Substitutions in a minibinder for a tRNA methyltransferase

The target is tRNA (cytidine(34)-2'-O)-methyltransferase from Devosia.

Target sequence: MRHYTRPFRGFLHELAGIWTQMAIDLVLYQPDIAQNTGTLLRFGACFGVAVHVIHPTGFPFSRASLRRAGLDYLDLVELFEHNSFAAFEEYRQQAGRRLVLGTTKAANGAYDFAYRGDDLIMVGRESAGVPDEVADRADARVRLPMRENLRSINVALAGALLIGEAKRQTDQFKDLK

Starting binder sequence: MSKKKIELIKSIIDLIELRPIILKAAKEKFKRQNYPKKRQEIIIKKVNKLADKYLKIMLEEAK

The predicted pose of the binder on its target:
């Protein structure tokens, strides 16, 4: 292994932080089922996808409570917490990133939509999706196609499918084995 | 001159040479993945600011 000085290792570490934010991220709007959130956090760790959680959650959620519950993969996933949707929007506007909402109410099919390499892909609450004012802030809305008379899919599966297509279109699986 | 100073000088050279390589890779990614211009400008600024920060640190430590 090449020997690096301590400040050069610091540079490389912070650079990696910038570079990992040049990717598709998953956003969880006020998740209310702990199992689905845990599934998506593990998904994020496995696929190198940063996960944003917009509070409040419908269950106890903090790094401390997750560590007490034995979720040791937290060190493997990039997890960002936002105290509110307004706080998330402040971050997003400063970053200049597009917000794409997965919703059953969208006209655009999720597989017909053209994703960009640093899109923020948001899924809503299991019970209620997102409020209309949150949906109005999204730059685009996409819908997973389903058979008639079936209205919902587990939000963890929806998030994974949306991220999978966005990463496929933007060539982001090449960095994985 | 100490081993530490020699290694710091090597790191300074490495960073100077690496910065344009990083920016070129970022610009190729921006084009391939259709990044908005505002996002490109923010990222380029962050990379340059980070490089300047660590060049300053290494130069001071090499004194």

Every structure and binding outcome here is a computed prediction, with no experimental measurement behind it.

Suppose the starting binder takes K10E. Is that an upgrade for binding? No, it is predicted to be a wash. K10, in the binder's first helix, has no steady contact with the target, and glutamate only grazes target H3. Reversing a charge this far toward the margin seems to matter little. The starting design remains the incumbent, the best so far and the basis for the next candidate.

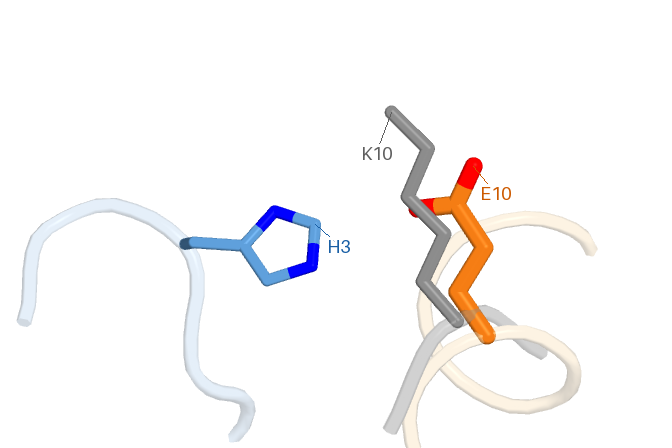
K10E near target H3, with the old side chain in gray, the new one in orange and target residues in blue. The close-ups each come from a single predicted structure, whose polar contacts are dashed; a bond that most other predictions lack is treated as absent in the text.

How does D14F affect affinity for the target? It has no discernible predicted effect. In the first helix, binder D14 forms a salt bridge with target R2 and rests against target F8. Phenylalanine keeps the F8 contact but gives up the bridge, while binder I57 settles onto target P7. Nonpolar contact may offset the lost charge pair. The incumbent stays.

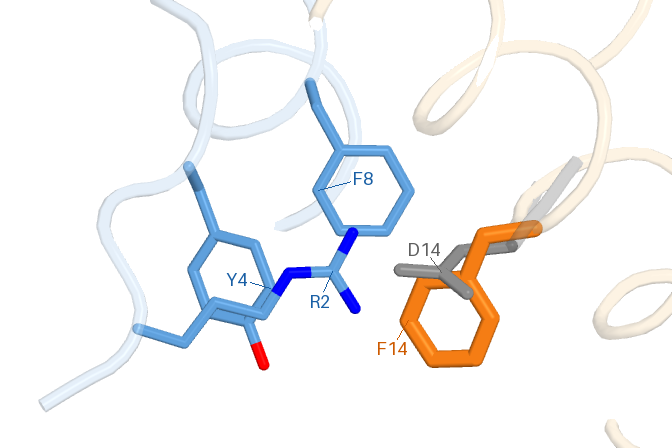
D14F with target R2, Y4 and F8.

What does L15W do to the interaction? It loosens the modelled interaction and is dropped. Leucine and tryptophan both meet target F8 and F11 from the first helix, but the surroundings change. Binder L8 and S11 lose their hold on target T5, and S11 also leaves F8, although binder L18, I57 and E61 gain contacts. The larger ring probably crowds a site that leucine already fills.

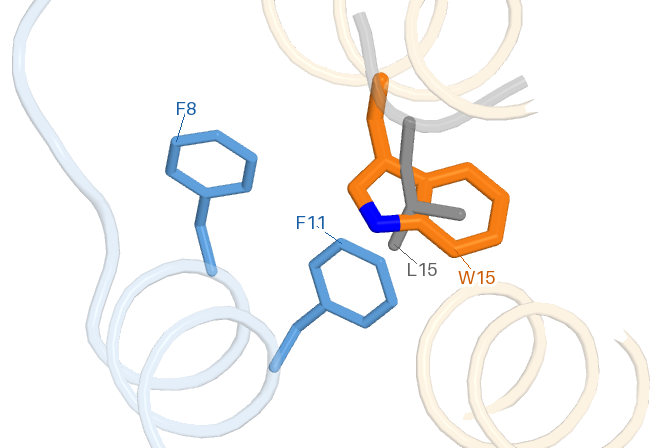
L15W with target F8 and F11.

Would S11E+I57E be preferred over the incumbent? No, neither design is predicted to bind better, so the incumbent stands. Binder E11 keeps serine's hydrogen bond to target T5 and its contact with target F8, and adds a bond to the T5 backbone. In the second helix, binder E57 lies against target P7, which isoleucine only brushed. The cost of drawing charged groups out of water may cancel these gains.

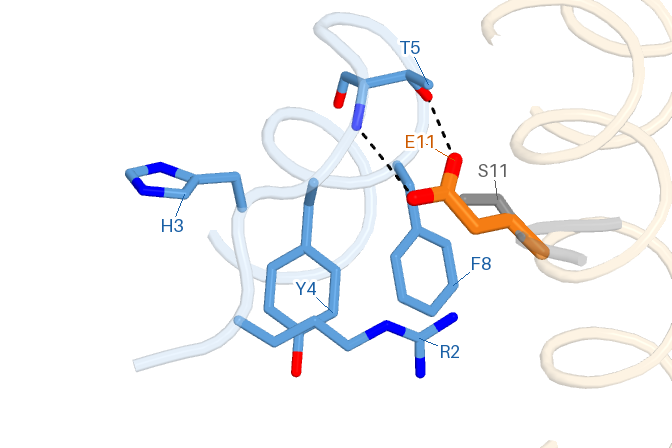
S11E with target R2, H3, Y4, T5 and F8.

Is K53H+E61P neutral for binding? Yes, the prediction is neutral, and the pair is not kept. Both positions belong to the binder's second helix. Histidine loses the salt bridge from K53 to target E14, and proline gives up a faint touch on target P7. The bridge appears dispensable, and proline, usually disruptive in a helix, may be tolerated because it sits so near the chain's end.

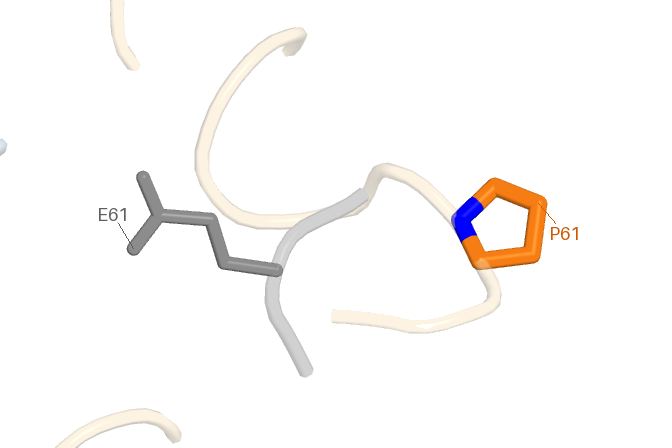
E61P, with the old binder laid onto the new pose and no target residue near enough to draw.

Suppose A26L is swapped in. Is that an upgrade? Yes, a large predicted upgrade, and this candidate becomes the incumbent. Alanine in the first helix reaches only target W19, whereas leucine spans target W19 and M22, plausibly filling a hydrophobic gap. Elsewhere, binder V47 meets target L15, and binder N34 bonds to the backbone of target Y115. Binder R39 moves its hydrogen bond from the backbone of target Q21 to that of G96, leaving the like charge of target R97. The benefit may thus include better seating overall.

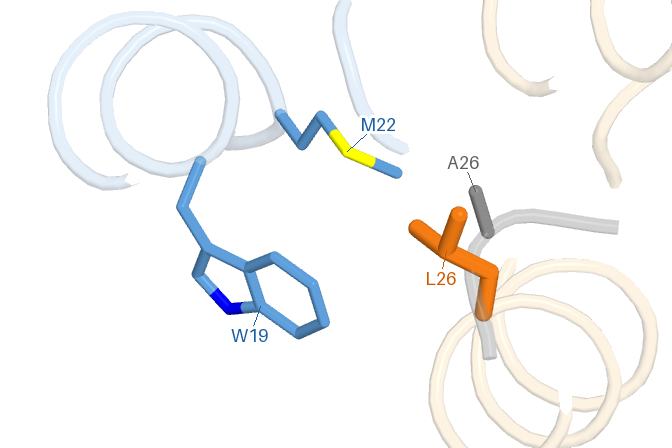
A26L with target W19 and M22.

What effect does A25E have on affinity? Predicted affinity falls sharply, and the incumbent stays. Binder A25, in the first helix, lightly touches target W19, while glutamate finds no steady partner. Binder K29 also loses W19, binder R32 loses its packing against target D171, and binder R39 returns toward target R97. A negative charge beside this hydrophobic patch probably unsettles the surrounding fit.

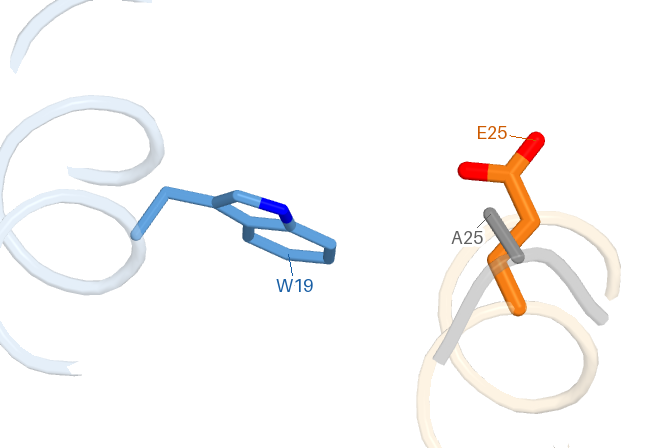
A25E with target W19.

What does S11D do to the interaction? Nothing notable; the modelled interaction holds, and serine stays. Aspartate trades the hydrogen bond with target T5 for a salt bridge with target R6 and still touches target F8. Meanwhile, binder D14 loses its bridge to target R2. This looks like an even exchange of polar contacts.

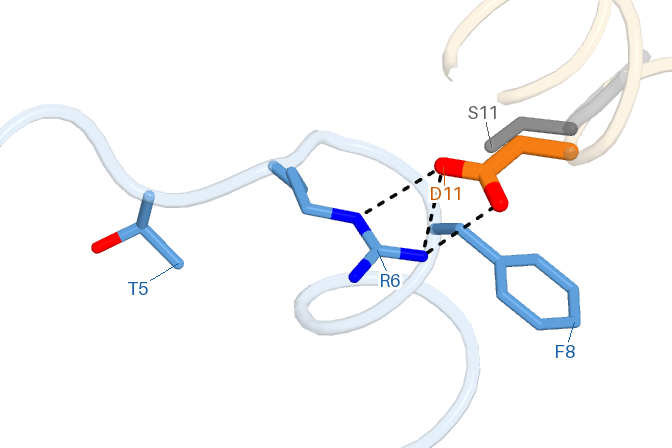
S11D with target T5, R6 and F8.

Would L18V+R39Q be preferred for engaging the target? No, the incumbent is predicted to bind far better. In the first helix, binder L18 skims target F8, F11 and L12, while valine skims only F11. In the second, binder R39 bonds to the backbones of target A95 and G96 and forms a salt bridge with target D118. Glutamine keeps the G96 bond, loses A95 and offers D118 only a hydrogen bond. Losing the charge pair is a plausible cause, but this candidate does not separate the substitutions.

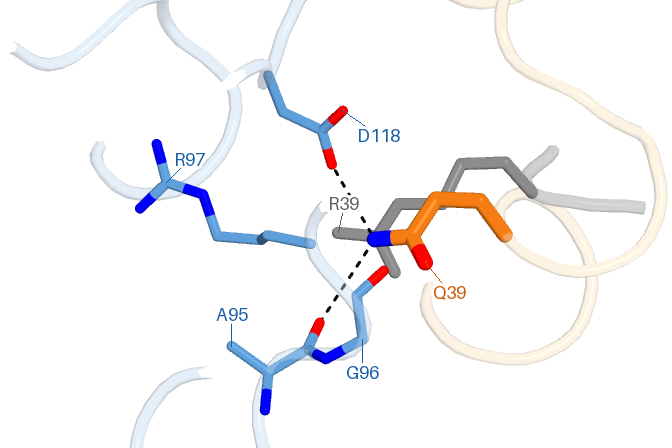
R39Q with target A95, G96, R97 and D118.

Is Y35K+A51V a neutral change? No, it is predicted to be strongly detrimental and is discarded. From the binder's loop, Y35 lies across target M22, G117 and D118, and lysine replaces that broad contact with a salt bridge to D118. In the second helix, V51 presses closer to target F11 than alanine does, while binder L15 loses target F8. The missing ring, crowding by valine, or both could be responsible.

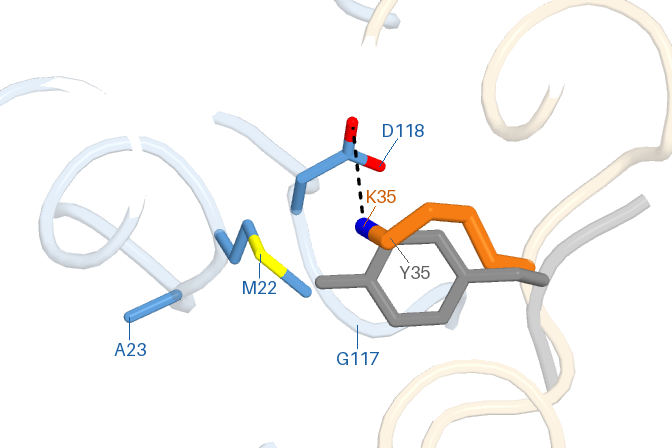
Y35K with target M22, A23, G117 and D118.

Suppose the binder takes I57Y. Is that an upgrade? No, more of a wash in the prediction, so isoleucine stays. Either side chain rests on target P7 from the second helix, and binder L8 loses contact with target T5. The larger ring finds no additional partner, which may explain why it brings no benefit.

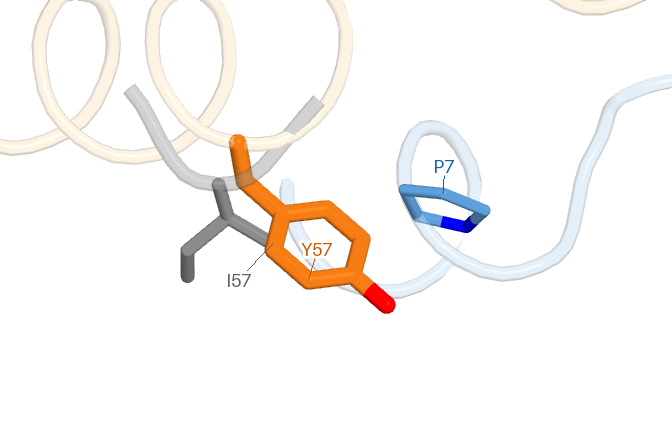
I57Y with target P7.

How does E61D affect affinity? Computed affinity shows no discernible change, and the incumbent stands. Shortening this acidic side chain near the binder's end removes a glancing contact with target P7, and binder I57 also slips off P7. These peripheral contacts seem to contribute little.

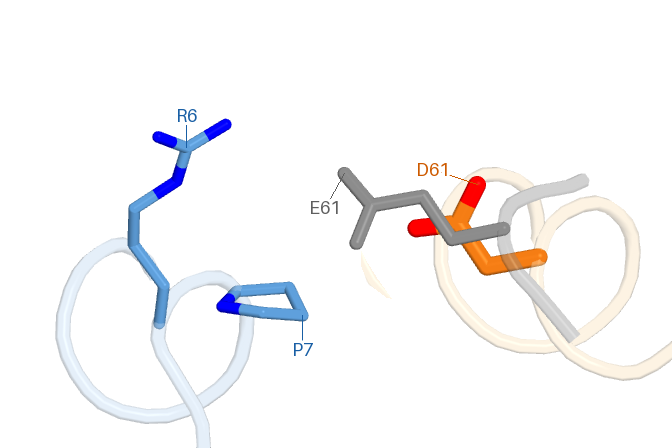
E61D with target R6 and P7.

What does K29F+Y54F do to the interaction? It greatly loosens the predicted interaction, and neither substitution is kept. Binder K29 lies along target W19 and M22 and donates a hydrogen bond to the M22 backbone; phenylalanine retains only the packing against M22. In the second helix, binder F54 still covers target P7, G10, F11 and E14, but lacks the hydroxyl that bonds tyrosine to E14. Binder R32 also loses its salt bridge to target D171, and binder Q33 its backbone bond to target G117. Each substitution removes a hydrogen bond donor, so either or both may matter.

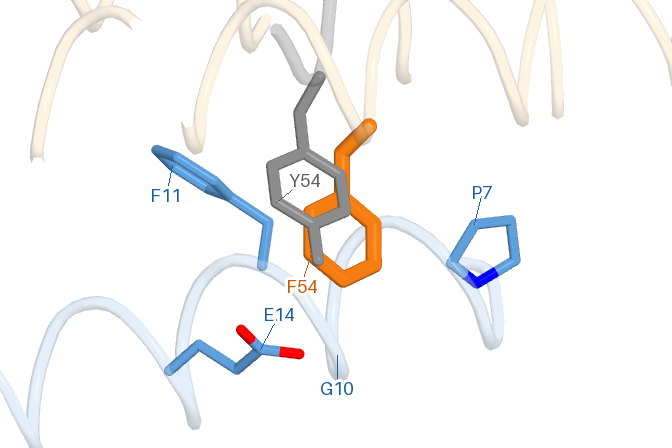
Y54F with target P7, G10, F11 and E14.

Would L50Y be preferred over the incumbent? No, the incumbent is expected to bind better. From the second helix, binder L50 nestles against target F11, E14 and L15. Tyrosine reaches target I18 but leaves L15. Farther away, binder K29 loses target W19, and binder R39 shifts from target G96 toward R97. The longer, more polar side chain may disturb how the helices sit.

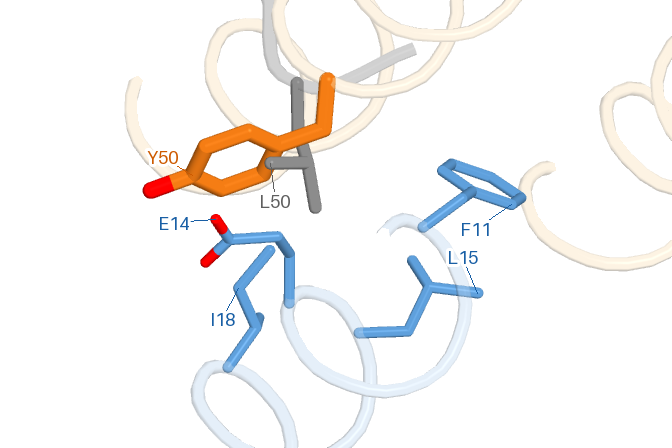
L50Y with target F11, E14, L15 and I18.

Is K10E+Q33G neutral for binding? No, it is predicted to be beneficial, and both substitutions join A26L in the new incumbent. Binder position 10 only grazes target R2 with either residue. At the end of the first helix, G33 keeps the backbone hydrogen bond to target G117 while shedding glutamine's contacts with target T170 and Q172. Binder A25 also closes onto target W19. The earlier neutral result for K10E points toward Q33G, though that comparison used the starting design. Glycine may ease the turn into the loop, but the contacts alone do not explain the gain.

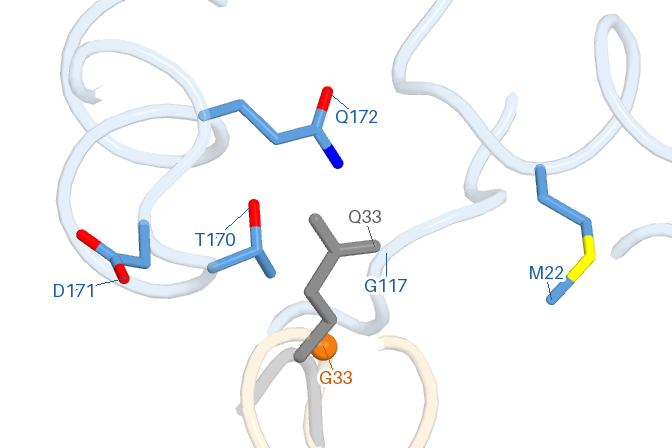
Q33G with target M22, G117, T170, D171 and Q172.

Suppose N34H+K53G is swapped in. Is that an upgrade? No, it is a predicted wash, and the incumbent stays. In the binder's loop, histidine brushes target Y115, R116 and Q169 just as asparagine does. Glycine at binder position 53 removes the salt bridge to target E14, again suggesting that this bridge is dispensable.

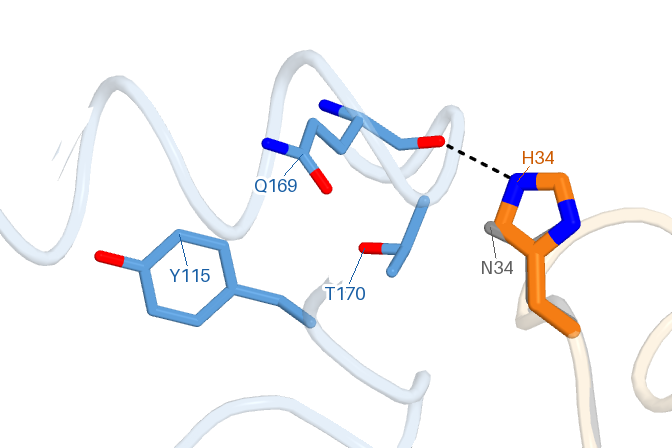
N34H with target Y115, Q169 and T170.

What effect does L26K have on affinity? Predicted affinity drops steeply, so leucine stays. Lysine still reaches target W19 and M22, but brings a charge to their nonpolar surfaces, where shedding water is probably costly. Binder R32 also loses its packing against target D171 and K174, and binder R39 again approaches target R97. Side chains can touch the same residues and still suit them very differently.

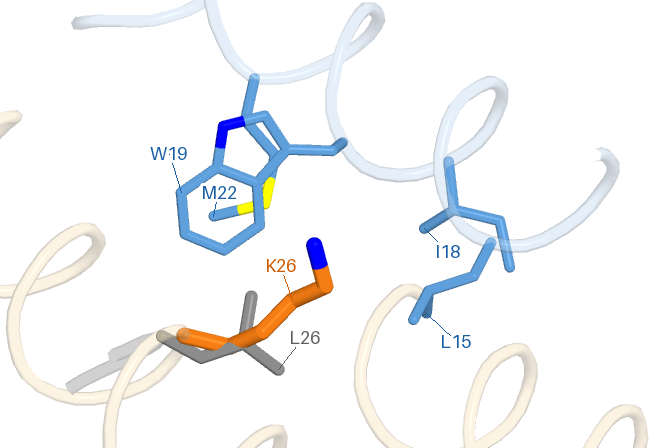
L26K with target L15, I18, W19 and M22.

What does L18I do to the interaction? Nothing notable; the predicted interaction holds, and the incumbent is retained. Light contacts with target F8, F11 and L12 narrow to F11 alone, while binder M58 gains target F8. Valine shows the same narrowing in L18V+R39Q, which hints, without proving it, that R39Q drives that pair's loss.

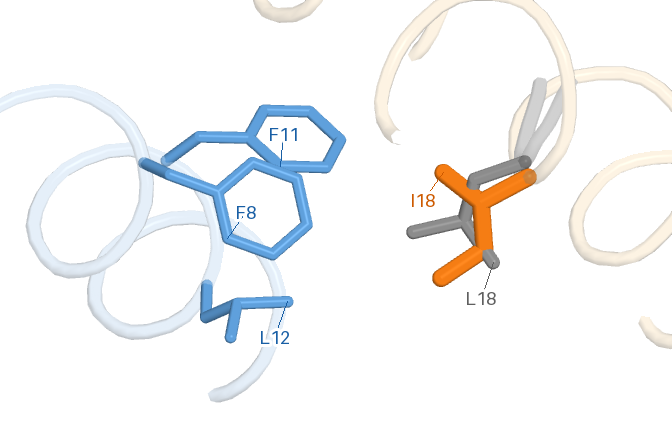
L18I with target F8, F11 and L12.

The best design overall carries K10E+A26L+Q33G. It is predicted to bind far better than the starting design, and its interface is modelled with confidence.

Final binder sequence: MSKKKIELIESIIDLIELRPIILKALKEKFKRGNYPKKRQEIIIKKVNKLADKYLKIMLEEAK

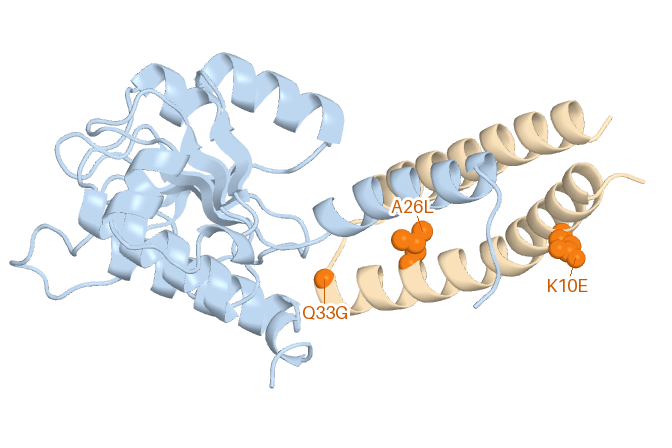
The whole final complex, with the target in pale blue, the binder in pale orange and side chains that differ from the start as orange spheres.

The predictions favor a binder that covers the target's hydrophobic stretch from F8 and F11 through L15 to W19 and M22 with nonpolar side chains of fitting size. The clearest preference is at binder position 26, where leucine does far better than alanine or lysine. Beside it, position 25 favors alanine over glutamate. Leucine also suits binder positions 15 and 50, where tryptophan and tyrosine, respectively, weaken predicted binding.

Around the binder's loop, the predictions favor G33 with its backbone bond to target G117, K29 bonded to the backbone of target M22, the Y35 ring against that same methionine, and R39 paired with target D118 and clear of target R97. In the second helix, they favor keeping Y54 bonded to target E14. These preferences come from paired substitutions and are less certain individually.

Binder positions 10, 11, 14, 34, 53, 57 and 61 tolerate the substitutions tried, and extra polar contacts there bring no clear predicted gain. The changes to avoid are added charge at binder positions 25 and 26, oversized rings where leucine already fits, and removal of the polar anchors around the loop.